# An antibody against a TfoX N-terminal domain

The target is a bacterial TfoX N-terminal domain-containing protein. Its site spans strands and loops, mixing aromatic and aliphatic side chains with lysines and arginines.

Target sequence: MSSDPGFLEYVLDQLAMGPELEHKRLFGEYGLWLDGRIVALVCDDQLLVKPTDAGRELLGGAPPEVPPYPEARGWLLVEDLDDGEALRRLLRGTAAALPVAKGRKTRR

Starting antibody Fv: VH: QVQLVQSGAEVKKPGASVKVSCKASGYTFTKDFMHWVRQAPGQGLEWMGYIDPENGETKYNEKFRGKATMTSDTSASTAYMELSSLRSDDTAVYYCARSYRIHPGLSYWGQGTTVTVSS VL: DIVMTQSPSTLSASVGDRVTITCKASQDVDDLFAWYQQKPGKAPKLLISDVDKLESGVPSRFSGSGSGTEFTLTISSLQPDDFATYFCQQGYDEPLTFGQGTKLEIK

Modelled complex:
């Protein structure tokens, strides 16, 4: 089941990061990029953040982990989408924990 | 177990059309994307595009826009790819292949359908 | 289009050898990257997804590594069943593109 475009819009509105956060349709779902790295997916009307120790700590240490597709490693499920500042800290903290992308243009 | 079974080999004359079928089993047909990939004799792999069987939405590699038409029949769990105005350089093996919606890997492939275009 | 360039185009090796195949993307493809094996007359088979995730049933002598623009497939101890053509593939941007292939031949 593809994610509802209205859910993506809600997530983007809560994040309020403007052009800093790029989003792109990945087949029937959505990817979110920060600093040239994928940091989150919007799958099945859920916000899934790429697993890092920093992200786990920002989500209280043991957030639920949900695979974005069968057989995948679990990604961090964000259950509270109503705190935009916490969401921004989470995505920025995740991006800071990932290798910096080189030679790539951000996707829209 | 996931299985993709394609229609048999075709021999066509230039200017004709061909419609290749790909019948899926072992998974929910509408949950995953169906891709088509071309391999000309002795050549590498070329991605042609995909169809989302849930809603019929298609994406084409621009090289094949107007040449290929992808459709599906959800009641038959079957994807189709039609090639029009065939030329001799359309001679190739055509594969269907499945991906998960977010995952770029083509996890299961049909056996391939050889299309030969000759006068 | 993102160009995927494999090297070498042909590799001759003996059973038991450690072999390495590389793939360079013309731009960063994140970890949206896969390796395939194809034997003559057969469909390609997905070996590795997400750069380094071995697909079910793939022998552990296969491994993948790399990030961004440069990726490597390694076979730690070549077996007779491993003589085939290998393709890399990016799934970051449409059109999805494959490398030109590396033919692994018995020496």
């Amino acid at each position: 089941m593809s994610s509802d475009p209205g859910f993506l819009e809600y997530v983007l509105d809560q994040l309020a990061m403007g052009p800093e956060l790029e989003h792109k349709r990945l087949f029937g779902e959505y990817g979110l990029w920060l600093d040239g790295r994928i940091v989150a997916l919007v799958c099945d009307d859920q916000l899934l953040v790429k697993p890092t120790d920093a992200g786990r700590e920002l989500l209280g240490g043991a957030p639920p982990e949900v695979p974005p597709y069968p057989e995948a490693r679990g990604w961090l499920l964000v259950e509270d989408l109503d705190d935009g500042e916490a969401l921004r800290r989470l995505l920025r903290g995740t991006a800071a924990a990932l290798p910096v992308a080189k030679g790539r243009k951000t996707r829209r | 177990q996931v299985q993709l079974v394609q229609s048999g080999a075709e021999v066509k004359k230039p200017g004709a059309s061909v419609k290749v079928s790909c019948k899926a089993s072992g998974y929910t047909f509408t949950k995953d994307f169906m891709h088509w990939v071309r391999q000309a004799p002795g050549q590498g792999l070329e991605w042609m595009g995909y169809i989302d069987p849930e809603n019929g939405e298609t994406k084409y590699n621009e090289k094949f826009r107007g040449k290929a038409t992808m459709t599906s029949d959800t009641s038959a769990s079957t994807a189709y790819m039609e090639l029009s105005s065939l030329r001799s350089d359309d001679t190739a093996v055509y594969y269907c292949a499945r991906s998960y919606r977010i995952h770029p890997g083509l996890s299961y492939w049909g056996q391939g359908t050889t299309v030969t275009v000759s006068s | 289009d993102i160009v995927m360039t494999q090297s070498p185009s042909t590799l001759s090796a003996s059973v038991g050898d450690r072999v390495t195949i590389t793939c360079k993307a013309s731009q960063d493809v994140d970890d949206l990257f896969a390796w395939y094996q194809q034997k003559p007359g057969k469909a390609p088979k997905l070996l590795i997804s997400d750069v380094d995730k071995l697909e079910s049933g793939v022998p552990s002598r296969f491994s993948g590594s790399g990030s961004g623009t440069e990726f490597t497939l390694t076979i730690s101890s070549l077996q007779p069943d491993d003589f085939a053509t290998y393709f890399c593939q990016q799934g970051y941007d449409e059109p999805l593109t494959f490398g030109q292939g590396t033919k692994l031949e018995i020496k």

All structures and binding outcomes here are computed, not measured. HC and LC mark the antibody's heavy- and light-chain residues, numbered sequentially along each chain; unprefixed residues belong to the target. Each round is compared with the parent sequence, the best design so far.

## CDR-H3 and the surrounding loops

Q: HC R101 hydrogen-bonds to S2. Is HC R101Y expected to be affinity-enhancing or affinity-reducing?

A: Expected to be sharply reducing. No reliable pose emerges, so contacts cannot explain the loss.

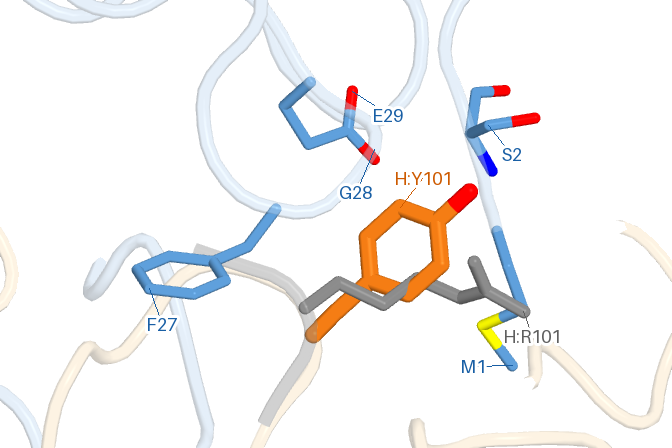
HC R101Y near M1, S2 and G28, with the old side chain gray, the new one orange and target residues blue. These views use one predicted model apiece and draw its polar contacts as dashes; only those that persist from model to model count as bonds in the text.

Q: HC R101 bonds to S2, HC I102 nestles among residues including L26, L41 and Y69, and LC D93 pairs with K24. Would HC R101I, HC I102M and LC D93L hurt the binder's grip?

A: Yes, predicted binding weakens greatly. The complex is too uncertain to blame any one edit.

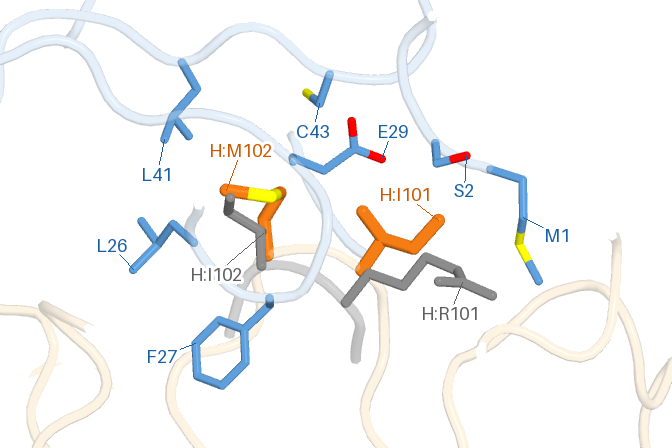
HC I102M and HC R101I near S2, L26 and L41.

Q: HC Y100 touches Y69 and P70, LC D31 pairs with K50, and LC K53 bonds to E71's backbone. Do HC Y100A, LC D31I and LC K53N disrupt association?

A: No, predicted association is promoted, and all three enter the parent sequence. HC A100 still meets Y69, LC I31 rests against I38, and LC N53 only grazes the loop around E71. LC L32 also gains L26. Added hydrophobic contact may help, though no edit is isolated.

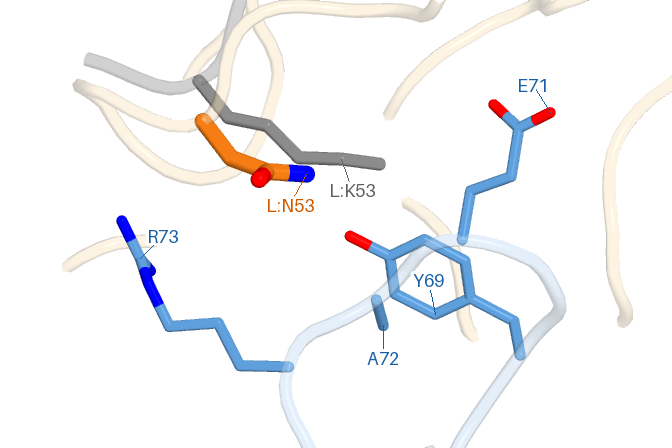
LC K53N beside Y69, E71, A72 and R73.

Q: HC Y50 leans on F27, HC I102 sits among L26, L41 and Y69, and LC D28 now just skims K102 and its neighbours. Could you say whether HC Y50G, HC I102N and LC D28N are favourable for binding?

A: No, they are predicted to be unfavourable. HC G50 loses F27 and HC N102 loses L26, C43 and Y69, while LC N28 bonds to G36's backbone. The lost nonpolar contact probably outweighs that bond.

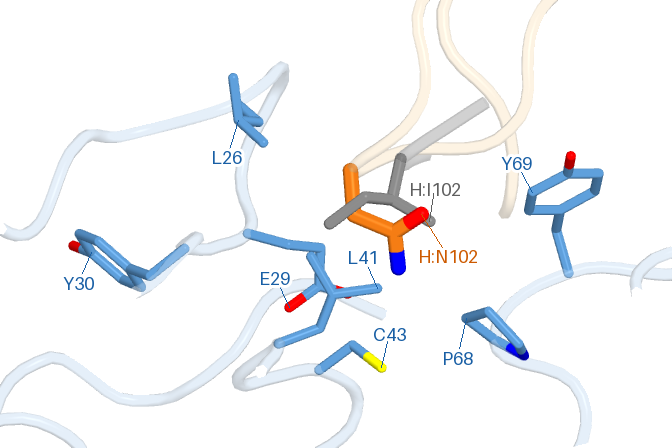
HC I102N among L26, E29, L41, P68 and Y69.

Q: HC R101 now touches M1 and shares a backbone hydrogen bond with G28; LC S49 and LC S56 brush Y69 and E71, respectively. What is your best estimate for HC R101T with LC S49Y and LC S56N?

A: They greatly weaken binding, by this estimate, leaving no dependable pose. Every replacement of HC R101 has fared similarly, suggesting that arginine matters, perhaps for the loop's shape.

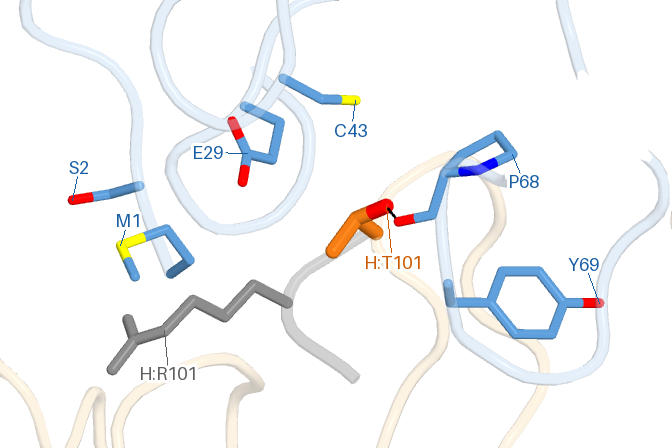
HC R101T near M1, S2 and E29.

## CDR-L1 and its neighbours

Q: LC I31 rests against I38. Is LC I31Y expected to enhance or reduce affinity?

A: Expected to enhance it, and the edit is kept. Tyrosine retains I38 and reaches W75, while LC D30 regains its K50 salt bridge and LC Y92 hydrogen-bonds to W33. The larger ring plausibly covers this hydrophobic patch better.

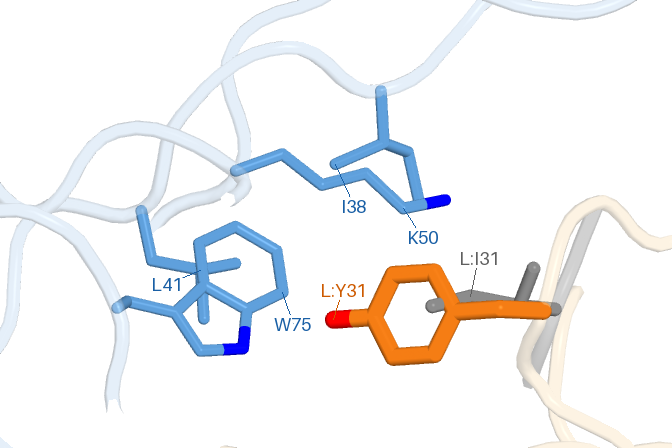
LC I31Y beside I38, L41, K50 and W75.

Q: LC Y31 spans I38 and W75. Would LC Y31K hurt the binder's grip?

A: Yes, modelled binding weakens severely. No trustworthy pose results, but lysine probably suits neither the hydrophobic patch nor the nearby positive K50.

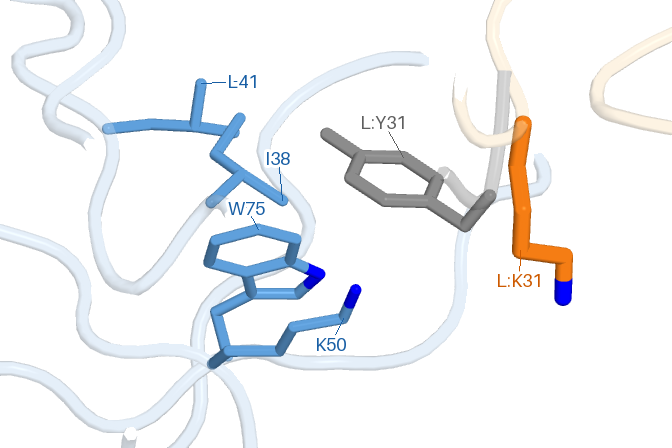
LC Y31K beside I38, K50 and W75.

Q: LC Q27 makes no lasting target contact. Does LC Q27D disrupt association?

A: No, predicted association is about the same, and the parent sequence stands. Aspartate engages R104, K105 and T106, but the salt bridge from LC D30 to K50 and the bond from LC Y92 to W33 disappear. Gains and losses may cancel.

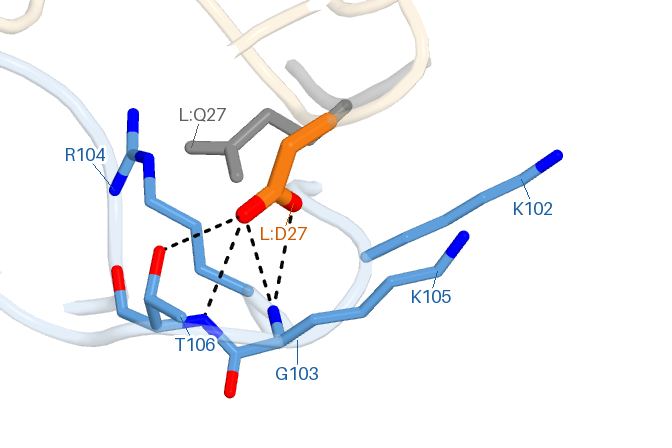
LC Q27D near R104, K105 and T106.

Q: LC D30 pairs with K50, touches I38 and bonds to its backbone. Could you say whether LC D30F is a favourable change?

A: No, it is predicted to be highly unfavourable. Phenylalanine lies against W33 instead, which apparently cannot repay the lost salt bridge and hydrogen bond.

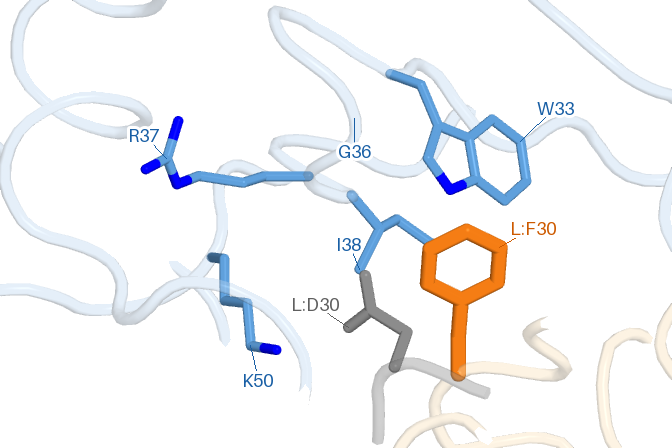
LC D30F near W33, R37, I38 and K50.

Q: HC Y50 meets F27, LC Y31 covers I38 and W75, and LC D50 hydrogen-bonds to Y69. Do you estimate that HC Y50W, LC Y31L and LC D50I strengthen, weaken or preserve binding?

A: They weaken it greatly, by this estimate. With no credible pose, the lost ring, the lost hydrogen bond and the bulkier tryptophan all remain possible causes.

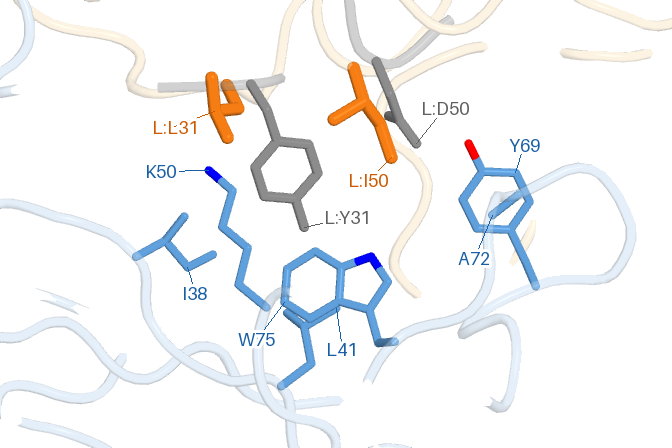
LC Y31L and LC D50I near I38, Y69 and W75.

## CDR-L3, CDR-L2 and CDR-H2

Q: LC Y92 lies against W33 and hydrogen-bonds to it and to K24. Is LC Y92W expected to enhance or reduce affinity?

A: Expected to reduce it sharply. Tryptophan touches both residues but loses the W33 hydrogen bond, and LC D30 lets go of I38 and K50. The bigger ring may dislodge that neighbouring aspartate.

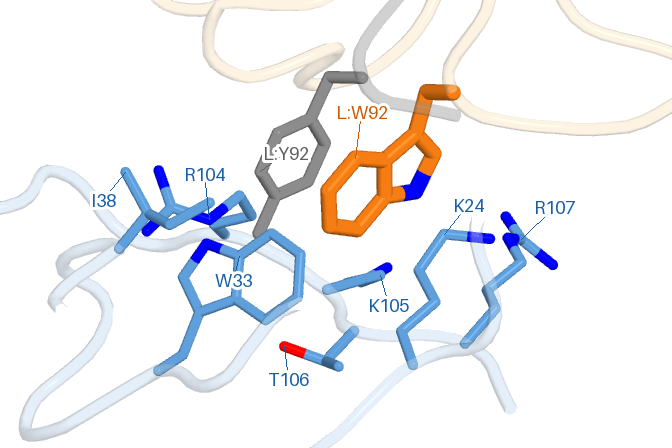
LC Y92W beside K24, W33 and I38.

Q: LC P95 has no persistent target contact. Would LC P95A hurt the binder's grip?

A: No, predicted binding improves greatly, and the edit joins the parent sequence. Alanine also stays clear of the target, but adjacent LC E94 now meets R25 and L26 and bonds to F27's backbone. Removing proline's constraint probably lets the loop settle closer.

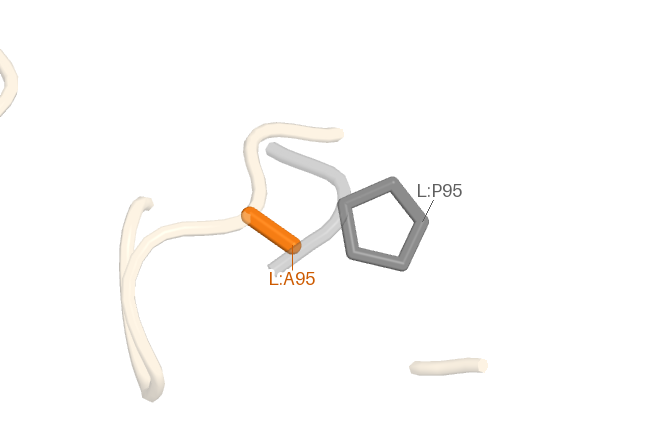
LC P95A, with no target residue close enough to draw.

Q: LC D50 hydrogen-bonds to Y69. Does LC D50L disrupt association?

A: Yes, predicted association is badly disrupted, with no convincing pose. Like isoleucine earlier, leucine cannot form a side-chain hydrogen bond, suggesting that Y69 needs a polar partner here.

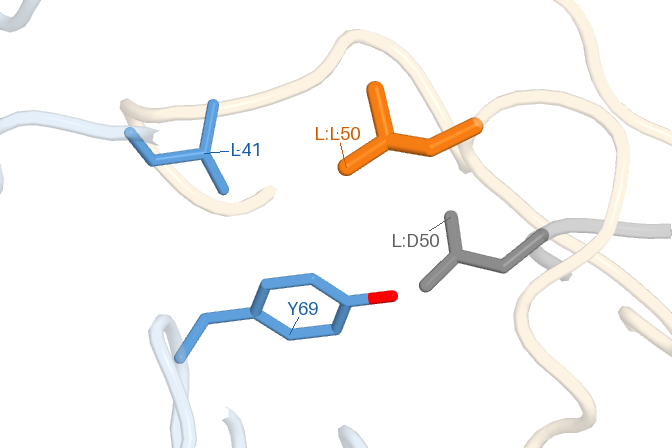
LC D50L beside L41 and Y69.

Q: LC Y31 covers I38 and W75, LC G91 grazes F27, and LC D93 pairs with K24. Could you say whether LC Y31F, LC G91N and LC D93R are favourable together?

A: No, they are predicted to be strongly unfavourable. LC F31 adds L41 and LC N91 presses against F27, but LC R93 sits near positive K24 and R107, and HC I102 loses its backbone bond with F27. Charge repulsion is a plausible cause, though it is not tested alone.

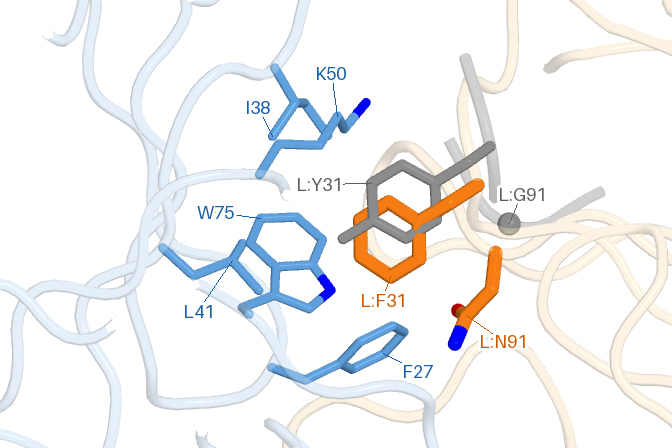
LC Y31F and LC G91N near F27, I38, L41 and W75.

Q: HC E57 forms a salt bridge with R25. What is your best estimate for HC E57D?

A: It roughly preserves binding, by this estimate, and is not kept. The shorter acid loses steady contact, so this bridge seems dispensable.

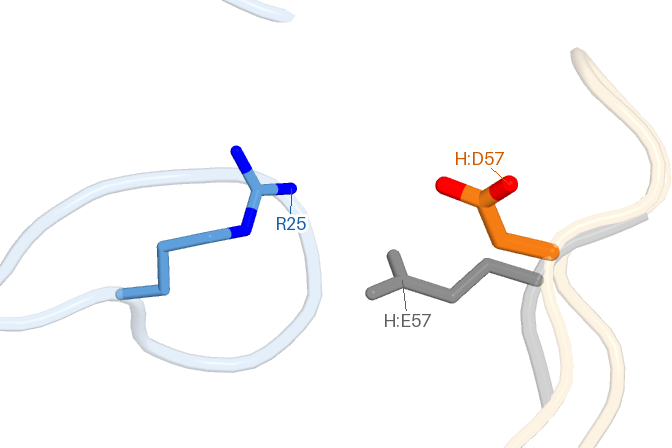
HC E57D near R25.

## The whole interface

The best design carries HC Y100A, LC D31Y, LC K53N and LC P95A. It is predicted to bind far better than the start, with a confidently modelled interface.

Final sequence: VH: QVQLVQSGAEVKKPGASVKVSCKASGYTFTKDFMHWVRQAPGQGLEWMGYIDPENGETKYNEKFRGKATMTSDTSASTAYMELSSLRSDDTAVYYCARSARIHPGLSYWGQGTTVTVSS VL: DIVMTQSPSTLSASVGDRVTITCKASQDVDYLFAWYQQKPGKAPKLLISDVDNLESGVPSRFSGSGSGTEFTLTISSLQPDDFATYFCQQGYDEALTFGQGTKLEIK

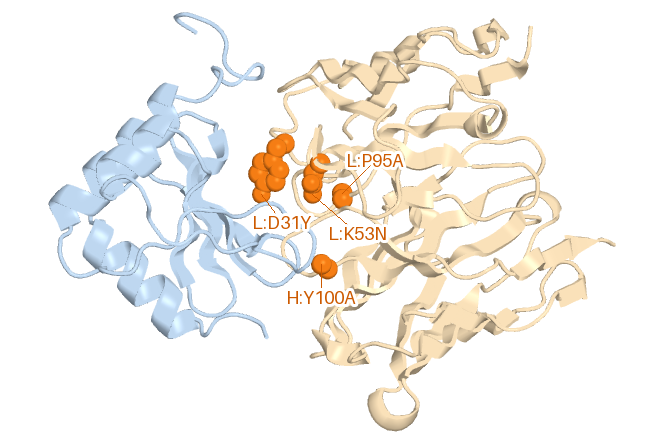
The final complex, with the target pale blue, the binder pale orange and side chains that differ from the start as orange spheres.

The predictions favour hydrophobic contact backed by specific polar partners. That means tyrosine at LC 31 over I38 and W75, and tyrosine at LC 92 against W33. Combined edits suggest, less firmly, keeping HC I102 among L26, L41 and Y69, and HC Y50 against F27. Aspartates suit LC 30 opposite K50, LC 50 opposite Y69, and probably LC 93 opposite K24.

The predictions also favour alanine at LC 95 and arginine at HC 101, although neither makes a steady contact in the final complex. They argue against hydrophobic replacements for those aspartates, positive charges near K50 or K24, and tryptophan at LC 92.